# Designing a minibinder against a DUF3108 domain-containing protein

The target was a DUF3108 domain-containing protein from Stenotrophomonas koreensis, possibly just one domain of it. The structures and the changes in binding described here are a computational model's predictions; none of them was measured.

Target sequence: MPTWPALAAAAAVEPAPDWQPITSLTPFEGTYQAFYKGRLAGDATLALARAGANRWQVSLEVRGKRGFAGVLGLNLLQTTLFEQHNGQLRPLTQHTERRGLFLGKKVEGSYDWNNGTAQWRGDIDRRRRAPVALQAGDLSALLINLAIMRDAVPGAQMQYRFADLGRVRLHQYQAAARTEITEVGELSYDALRVWRSNNSPGDAMVLWLANGVPTPIRIAQQEDGQDTIDLQLIQYQGE

Starting binder: RFRFRFDFRFRDRDGDDDDDDDRRRRNRELRRAAEAVVDEFEKRGVTSEEAAKEEIALLFIIFNLPYQ

Folding the sequences together gives this model.
């Protein structure tokens, strides 16, 4: 069982001298092994790409293993198109698609910053189709990963409001006071652990970050003390 | 003929009422998808229990990511 210590206090602590948070967007691609309850189930790619002059796209794709003929084609793709606005990562559209045997379940989201609303449509519960109100700084779910890479320093406390699938939610995160040597795959990193601090009881969400790596080196989830999703970085490319 | 016995009942506890509704919908979709995987494996003569477990694990990941 992995240890996720709850390191304490959000003091007004200056960053460690050797920790350098990410200060600007640069394209990257990170490839992960994807485990469920310790069983390797496939791979995932988290990527950031330019999509125009002030347009960026962050995406997550999950695929199965090639060793089974690919006959079922099970796949998840989620993307957020976004821009930078007054130092904020401002989502414009979101696309979520689950492909394969269950055929083309798609959800589309749009963020209308002029009217201050966001709305989802497609394969989504009718109660989630009503517009929701936006506030400045609201993210998409995928943008939380980029925001954590930007904001996390030892001892940091972070909060993110995000609009996703017809709901607005607030997630709170805390970074460990110090980095620690962490093995991910066949590599060791001096990693900063970041965990969600406002989970429901029994749930956990943890990211591990390493300086010089443009994407989290590991992302792990737990529900009710069980059912752990675990993404472990195996390679990355960044400019 | 092999058997796939997975517990399709995710936790349905009161924590966040909106999350409970979303989880219930997700559980129904997951059950249907897992049944379709089993049916397709049988149709194609796939006998590897490990391959089936891997594909079901993939479904669990797909239905629970990202931040849903």
């Amino acid at each position: 069982m992995p240890t996720w210590p709850a390191l304490a206090a959000a003091a007004a602590v200056e960053p460690a001298p050797d920790w350098q948070p990410i200060t600007s967007l640069t394209p990257f691609e990170g490839t992960y092994q994807a485990f469920y309850k310790g069983r390797l189930a496939g791979d995932a790619t988290l990527a950031l790409a330019r999509a125009g002059a002030n347009r960026w796209q962050v995406s997550l794709e999950v695929r199965g293993k090639r060793g089974f003929a690919g006959v079922l084609g099970l796949n998840l793709l989620q993307t957020t198109l976004f821009e930078q606005h007054n130092g904020q990562l401002r989502p414009l559209t979101q696309h979520t698609e689950r492909r394969g045997l269950f055929l083309g379940k798609k959800v589309e989201g749009s963020y209308d910053w002029n009217n201050g609303t966001a709305q989802w449509r497609g394969d989504i519960d009718r109660r989630r189709r009503a517009p929701v109100a936006l506030q400045a700084g609201d993210l998409s779910a995928l943008l939380i990963n980029l925001a954590i890479m930007r904001d996390a320093v030892p001892g940091a406390q972070m909060q993110y409001r995000f609009a996703d699938l017809g709901r607005v939610r607030l997630h709170q995160y805390q970074a460990a006071a110090r980095t620690e040597i962490t093995e991910v795959g066949e590599l060791s990193y001096d990693a900063l652990r970041v965990w969600r601090s406002n989970n429901s009881p029994g749930d956990a969400m943890v990211l591990w970050l390493a300086n010089g790596v443009p994407t989290p080196i590991r992302i792990a989830q737990q529900e009710d003390g069980q059912d752990t999703i675990d993404l472990q970085l195996i390679q990355y490319q960044g400019e | 003929r092999f058997r796939f016995r997975f517990d399709f009942r995710f936790r349905d506890r009161d924590g966040d009422d909106d999350d409970d509704d979303d989880r219930r919908r997700r559980n129904r979709e997951l059950r249907r998808a897992a049944e379709a995987v089993v049916d397709e494996f049988e149709k194609r003569g796939v006998t590897s229990e490990e391959a089936a477990k891997e594909e079901i694990a993939l479904l669990f990941i797909i239905f629970n990511l990202p931040y849903q």

The starting design was a 68-residue minibinder with two helices joined by a short loop. At the beginning of its first helix, Asp18, Asp19, Asp21 and Asp22 were modelled in salt bridges with the target's Arg127, Arg128, Arg167 and Arg169. Further along, Val37, Glu40 and Phe41 lay against the target's Leu72. The second helix was greasier: Leu58, Leu59, Ile61 and Ile62 covered target strands around Phe35, Tyr36, Leu74 and Leu76. Each variant below was compared with the best design so far.

## 1. p.Glu54Lys and p.Tyr67Ile

Glu54, on the second helix, formed a salt bridge with the target's Lys65 and also touched its Arg39. Tyr67, near the tail, lay against the target's Ala141, Asn145 and Met205, with a hydrogen bond to Asn145. Together the mutations were predicted to be tolerated, with no real change, so the starting design remained the reference. Lys54 moved to the target's Ala69, while Ile67 met its Leu60, Ala141 and Leu142. New greasy contact at 67 may have offset the lost charge pairing at 54.

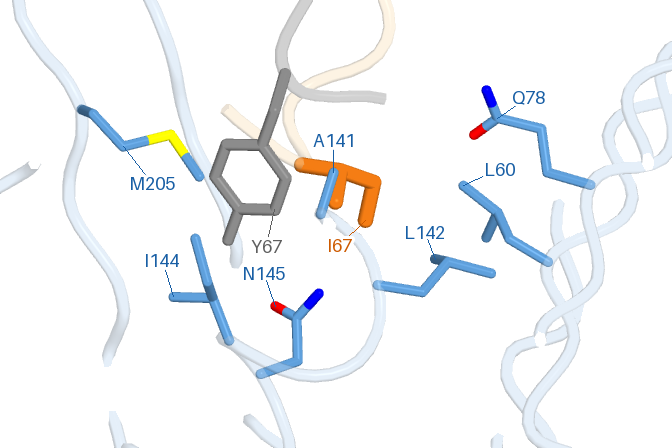
Close-up of p.Tyr67Ile, old side chain gray and new one orange, with target residues including Leu60, Ala141, Leu142 and Asn145 in blue. Throughout, dashed lines are the polar contacts of just the one model drawn; the text goes by what most predictions agree on, which may be fewer bonds.

## 2. p.Asn64Arg and p.Pro66Thr

Both positions lie at the end of the second helix. Asn64 rested on the target's Ile229, and Pro66 on its Gln78 and Leu142. This variant was computed to be favorable, and it became the best design so far. Arg64 kept Ile229, gained a salt bridge with the target's Glu223 and hydrogen-bonded to the backbone of its Asp227. Thr66 made only light contact. A positive side chain suits this acidic patch, which probably helped, though the pair was never separated.

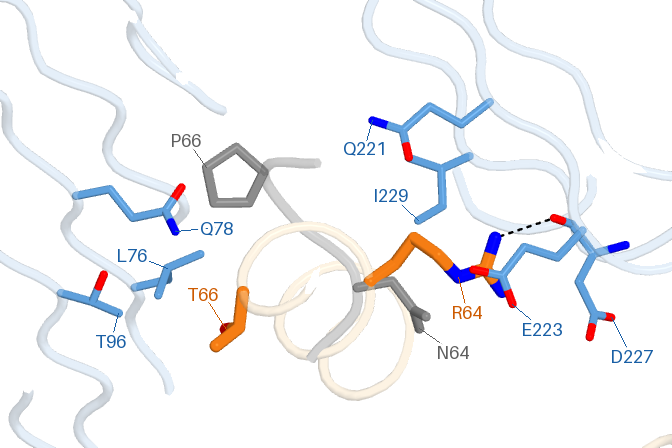
Close-up of p.Asn64Arg and p.Pro66Thr, with target residues including Gln78, Glu223, Asp227 and Ile229.

## 3. p.Glu29Ala and p.Glu54Arg

In the best design so far, Glu29 on the first helix formed a salt bridge with the target's Arg98, and Glu54 one with its Lys65. Losing both acids was predicted to be tolerated: the variant came out about level and was not carried forward. Ala29 had no steady target contact, and Arg54 lay against the target's Phe68. Arg23 of the binder gained a salt bridge with the target's Asp224, which may have made up for some of the lost charge pairing.

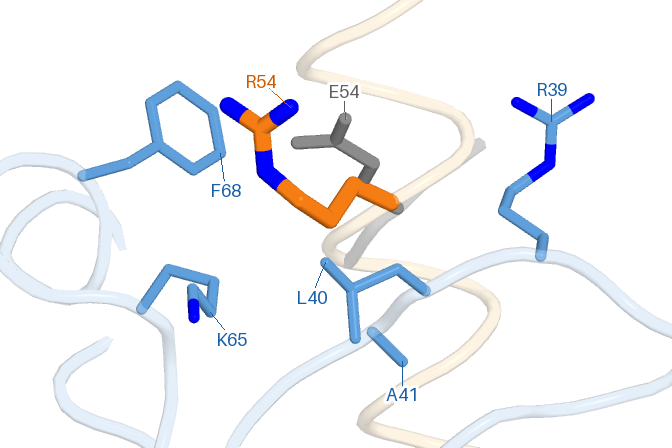
Close-up of p.Glu54Arg, with target residues including Arg39, Lys65 and Phe68.

## 4. p.Glu55Leu and p.Gln68Asp

Glu55, on the second helix, touched the target's Leu72 and Leu74. At the tail, the backbone of Gln68 hydrogen-bonded to the target's Arg169. The double change was computed to be unfavorable, and the best design stayed in place. Leu55 shifted to the target's Phe68 and Ala69, while Asp68 had only glancing contacts, one of them with the target's Asp164. Bringing two negative charges close together may have hurt, but the model doesn't show which mutation mattered more.

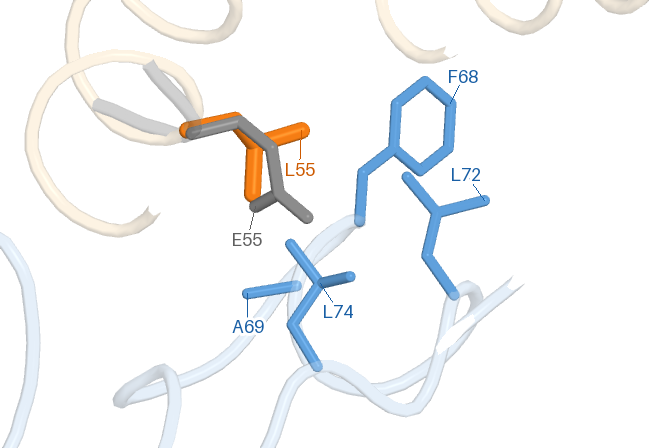
Close-up of p.Glu55Leu, with the target's Phe68, Ala69, Leu72 and Leu74.

## 5. p.Leu58Tyr and p.Ile62Gln

These neighbors sit one turn apart on the second helix. Leu58 covered the target's Arg63, Gly64 and Leu74; Ile62 covered its Val62, Leu74, Asn75, Leu76 and Arg98. Replacing both was predicted to be severely damaging, and the variant was dropped. Tyr58 actually gained contacts, including hydrogen bonds to the target's backbone at Val62, Gly64 and Leu74. Gln62 also bonded to backbone, at Val62 and Leu76, but kept side-chain packing only with Leu76. A polar group in a greasy spot is a plausible cause.

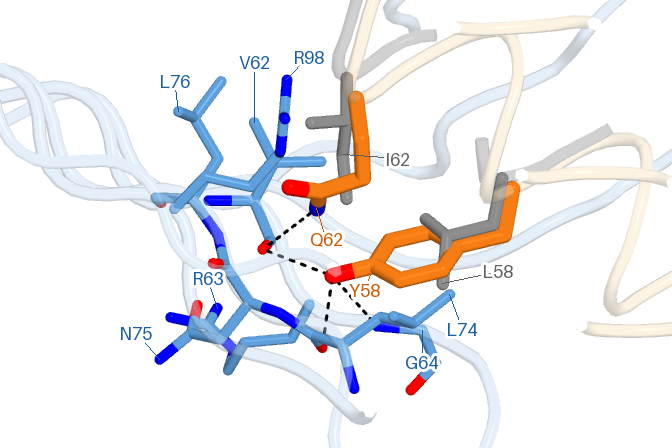
Close-up of p.Leu58Tyr and p.Ile62Gln, with target residues including Val62, Arg63, Leu74 and Leu76.

## 6. p.Asp22Trp and p.Arg23His

Both residues belong to the charged start of the first helix. Asp22 bridged the target's Arg128 and Arg167, and Arg23 bridged its Asp203 and Glu223. The result was about even: the swap was predicted to be tolerated, without displacing the best design. Trp22 lay against the target's Arg128, and His23 found no steady partner. Nearby, the binder's Asp14 gained a salt bridge with the target's Arg169, so other charges may have shared the load.

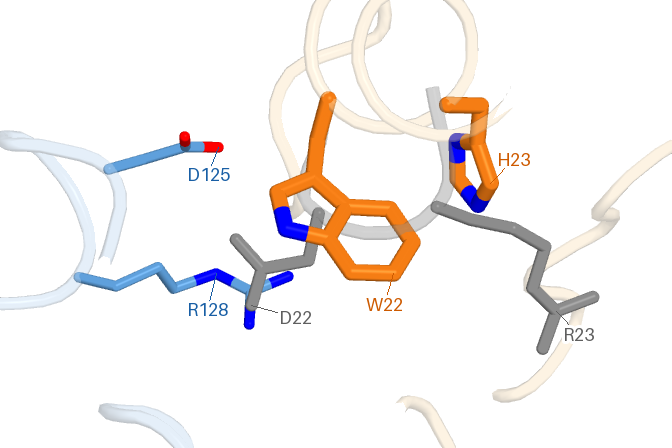
Close-up of p.Asp22Trp and p.Arg23His, the old binder laid onto the new pose, with the target's Asp125 and Arg128.

## 7. p.Arg11His and p.Ile61Tyr

Arg11, in the leading loop, lay against the target's Asp224. Ile61, on the second helix, was surrounded by the target's Ala34, Phe35, Tyr36 and Ile229. Here the computed effect was strongly unfavorable, and the best design was kept. The model could not place either new side chain with confidence, so there are no contacts to interpret. Tyrosine's extra bulk at 61 may not fit, but that remains a guess.

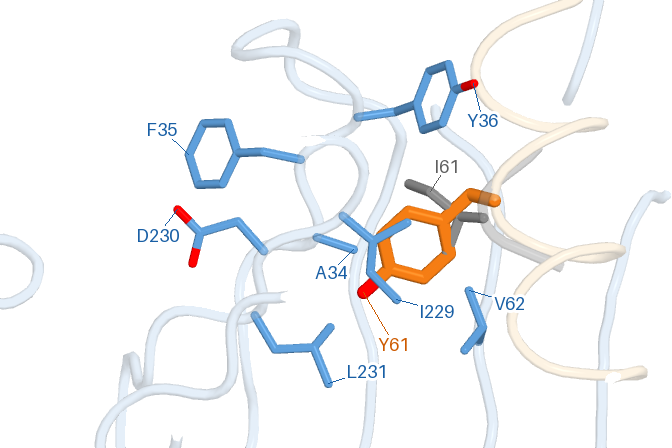
Close-up of p.Ile61Tyr, with target residues including Ala34, Phe35, Tyr36 and Ile229.

## 8. p.Arg26Asn and p.Ala51Trp

Arg26, on the first helix, formed a salt bridge with the target's Glu223. Ala51, early in the second helix, touched its Phe68. The model saw no meaningful difference; the pair was predicted to be tolerated, and the reference did not change. Asn26 hydrogen-bonded to the target's Arg98, whereas Trp51, despite its size, made no steady contact. The new polar link at 26 may have partly replaced the lost bridge.

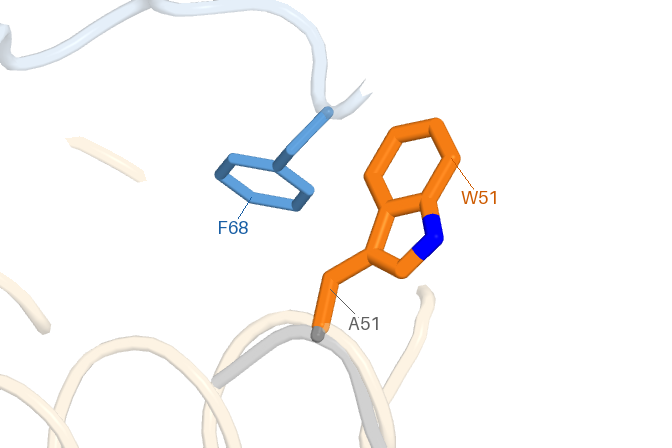
Close-up of p.Ala51Trp, with the target's Phe68.

## 9. p.Ala52Glu and p.Leu58Lys

Ala52 had no steady contact with the target, while Leu58 still covered the target's Arg63, Gly64 and Leu74. This combination was predicted to be damaging and went no further. Glu52 remained without a steady contact. Lys58 reached the target's Ala41, Gly64 and Lys65, hydrogen-bonding to the backbone of Lys65, but lost Leu74. Placing a positive charge beside the target's own lysine, in place of a greasy side chain, probably counted against it.

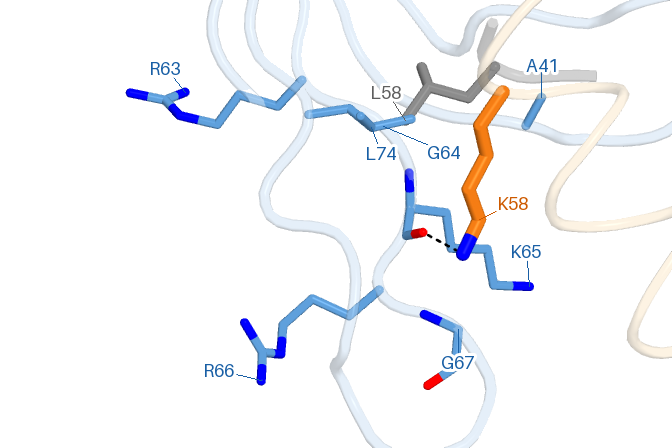
Close-up of p.Leu58Lys, with target residues including Ala41, Gly64, Lys65 and Leu74.

## 10. p.Leu58Met and p.Gln68Met

Position 58 changed again, this time to another greasy residue, alongside Gln68, whose backbone hydrogen-bonded to the target's Arg169. The variant was computed to be unfavorable, leaving the best design so far unchanged. Met58 kept all of leucine's contacts and added the target's Ala41, Gly42 and Val62. Met68 merely brushed its Gln221. The contacts at 58 do not explain the loss; the missing hydrogen bond at 68 may have contributed.

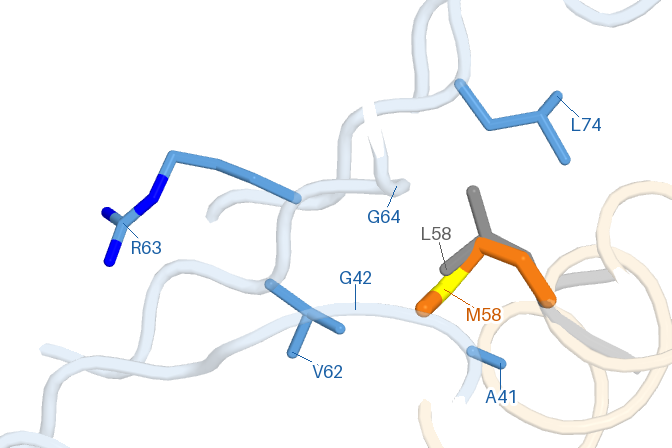
Close-up of p.Leu58Met, with target residues including Ala41, Val62, Arg63 and Leu74.

## 11. p.Asp19Asn and p.Glu55Leu

Asp19, on the first helix, formed a salt bridge with the target's Arg167, and Glu55 touched its Leu72 and Leu74. The two mutations were predicted to be tolerated, scarcely moving the result, and were not adopted. Asn19 kept a hydrogen bond to the target's Arg167, which may have softened the loss of charge. Leu55 again settled against the target's Phe68 and Ala69, so that move need not be harmful in itself.

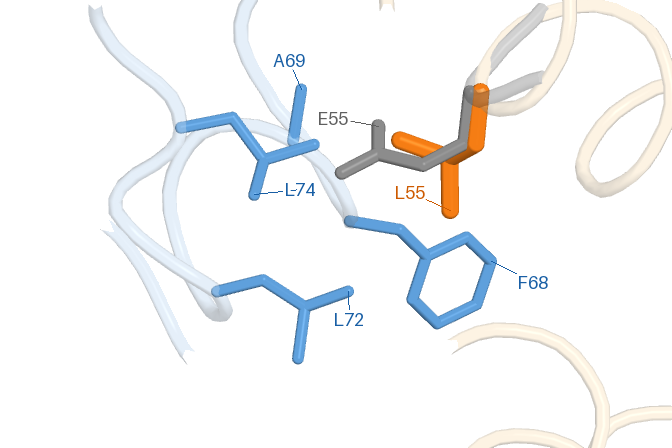
Close-up of p.Glu55Leu, with the target's Phe68, Ala69, Leu72 and Leu74.

## 12. p.Ile62Glu and p.Arg64Asn

Ile62 was packed among the target's Val62, Leu74, Asn75, Leu76 and Arg98. Arg64 held the target's Glu223 by a salt bridge and also hydrogen-bonded to the backbone of its Asp227. Changing both was predicted to be highly damaging, so neither was retained. Glu62 lost the target's Val62 and Arg98 but hydrogen-bonded to the backbone of Leu76. Asn64, the starting residue restored, touched only Ile229. A charge in a greasy setting and a lost salt bridge could each have contributed.

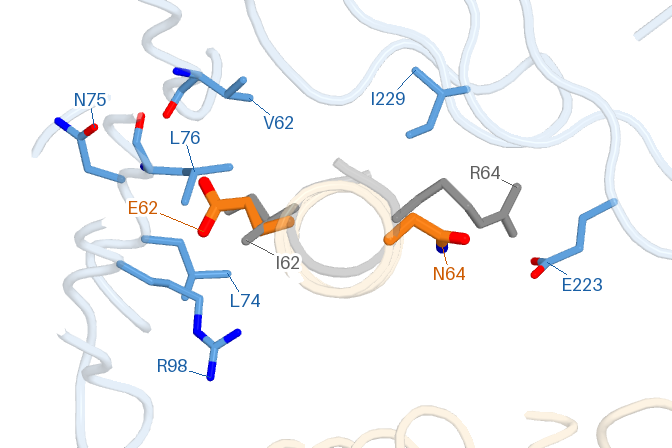
Close-up of p.Ile62Glu and p.Arg64Asn, with target residues including Val62, Leu74, Leu76, Glu223 and Ile229.

## 13. p.Asp22Glu and p.Ile62Leu

Both changes were conservative. Asp22 bridged the target's Arg128 and Arg167, and Ile62 filled its usual place by Val62, Leu74, Asn75, Leu76 and Arg98. Even so, the variant was computed to be unfavorable and was set aside. Glu22 kept Arg128 but lost Arg167 and came near the target's acidic Asp125. Leu62 lost Leu76 and Arg98. Since leucine is as greasy as isoleucine, its different shape may matter here, although Glu22 could share the blame.

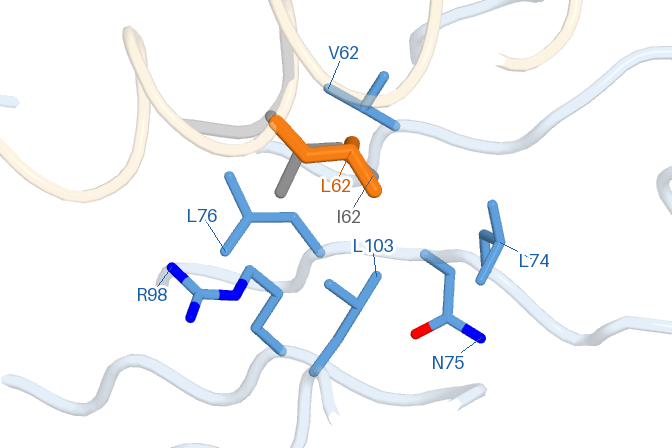
Close-up of p.Ile62Leu, with target residues including Val62, Leu74, Leu76 and Arg98.

## 14. p.Asp18Gln and p.Glu29Tyr

Asp18 formed a salt bridge with the target's Arg128 and lay against its Arg167; Glu29 bridged its Arg98. Removing both charges was predicted to be tolerated, with a result close to even, and the reference stood. Gln18 only grazed the same two arginines, and Tyr29 had no steady contact. The remaining acids on the first helix may have been enough to hold this basic surface.

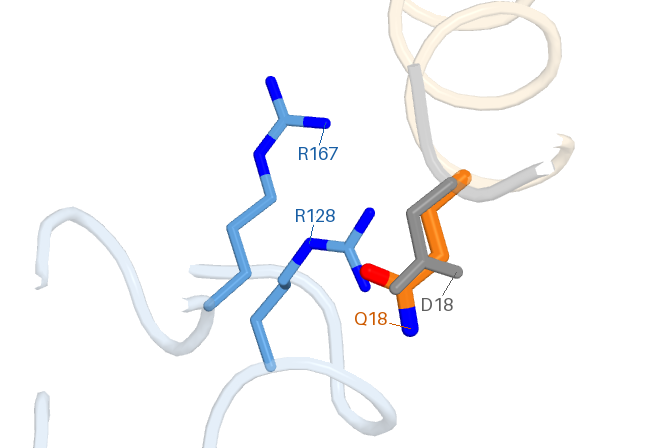
Close-up of p.Asp18Gln, with the target's Arg128 and Arg167.

## 15. p.Ala33Leu and p.Ala36Leu

These two alanines sit midway along the first helix. Ala33 only skimmed the target's Leu103, and Ala36 had no steady contact. Enlarging both was predicted to be advantageous, and the variant became the best design so far. Leu33 packed against the target's Phe102 and Leu103, and Leu36 against Phe102. Larger greasy side chains probably made better use of this greasy surface, though their separate shares are unknown.

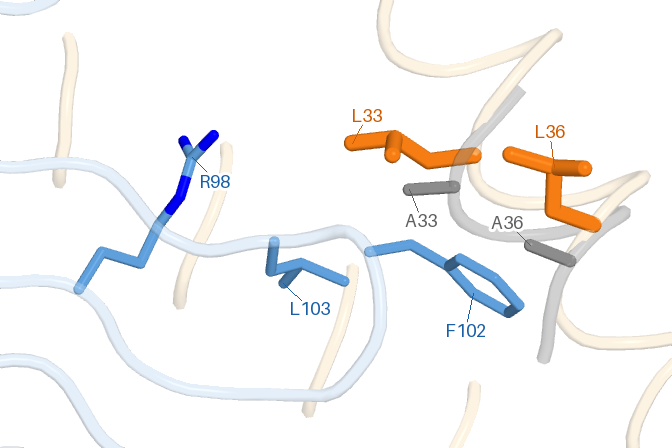
Close-up of p.Ala33Leu and p.Ala36Leu, with the target's Arg98, Phe102 and Leu103.

## 16. p.Val37Ile and p.Lys53Asp

Val37, on the first helix, lay against the target's Leu72. Lys53, on the second, sat near the target's Arg39, like charge facing like. The paired change was computed to be unfavorable, and the new reference was kept. Ile37 still touched Leu72, and Asp53 formed a salt bridge with Arg39, which looks like an improvement. The local contacts therefore don't account for the result. Elsewhere, the binder's Arg23 and Asn27 lost their links to the target's Asp224, a possible cost.

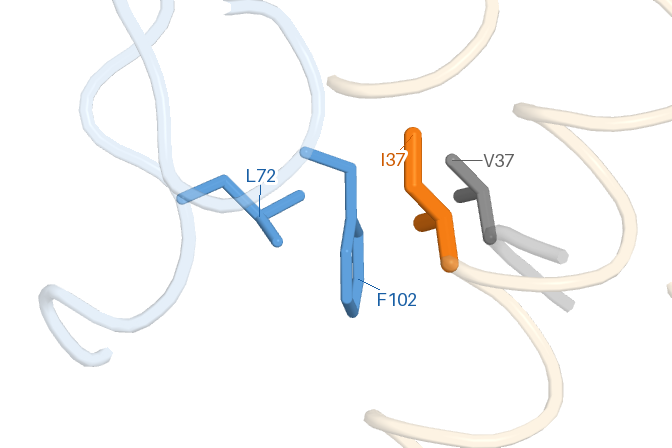
Close-up of p.Val37Ile, with the target's Leu72 and Phe102.

## 17. p.Lys53Asp and p.Ile62His

Lys53 again faced the target's Arg39, and Ile62 its Val62, Leu74, Asn75, Leu76 and Arg98. Together these mutations were predicted to be extremely damaging, and the best design so far was left as it was. Asp53 formed the same salt bridge with Arg39. His62 kept all five neighbors and added a hydrogen bond to the backbone of Val62. Contact alone evidently did not suffice; histidine's polarity among greasy neighbors is a likely reason.

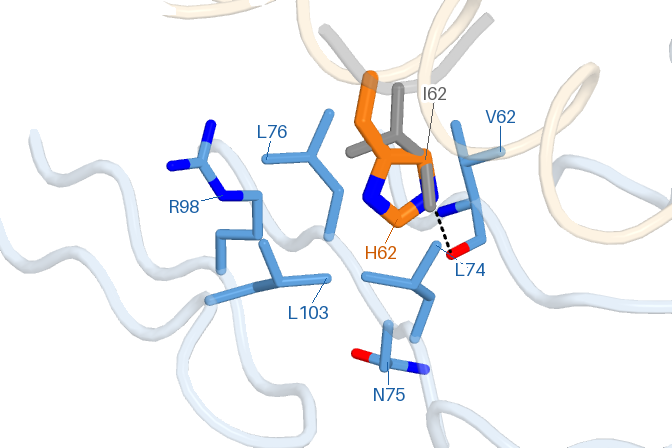
Close-up of p.Ile62His, with target residues including Val62, Leu74, Leu76 and Arg98.

## The final design

The best design overall was the variant with Leu33 and Leu36, which also carried Arg64 and Thr66 from earlier.

Final binder: RFRFRFDFRFRDRDGDDDDDDDRRRRNRELRRLAELVVDEFEKRGVTSEEAAKEEIALLFIIFRLTYQ

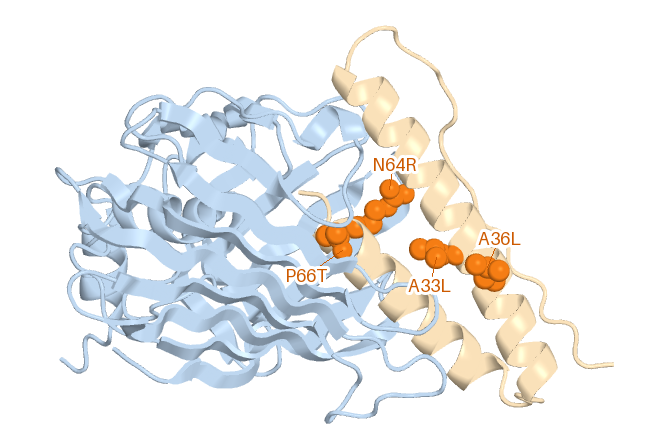
The whole final complex, target pale blue and binder pale orange, with the changed side chains at 33, 36, 64 and 66 as orange spheres.

## What this target wants from a binder

The predictions favor a greasy core on the second helix. Position 62 should stay isoleucine: glutamine, glutamate, histidine and even leucine all appeared in variants predicted to be worse. Leucine is the safest choice at 58, where tyrosine, lysine and methionine fared no better, and isoleucine at 61, where only tyrosine was tried. Every one of these changes had a partner, so the blame is shared.

On the first helix, leucines at 33 and 36 suit the target's Phe102 and Leu103. At 64, arginine suits the acidic patch around the target's Glu223 and Asp227, though its gain came together with Thr66.

Acids at 18, 19 and 22 match the target's arginines, yet single positions there seem forgiving, as do 29 and 54. Best avoided are polar or charged side chains at 62 and a lysine at 58. Caution is also due with Asp53, whose apparently good salt bridge came with two predicted losses, and with changes at 68, where aspartate and methionine both featured in weaker variants.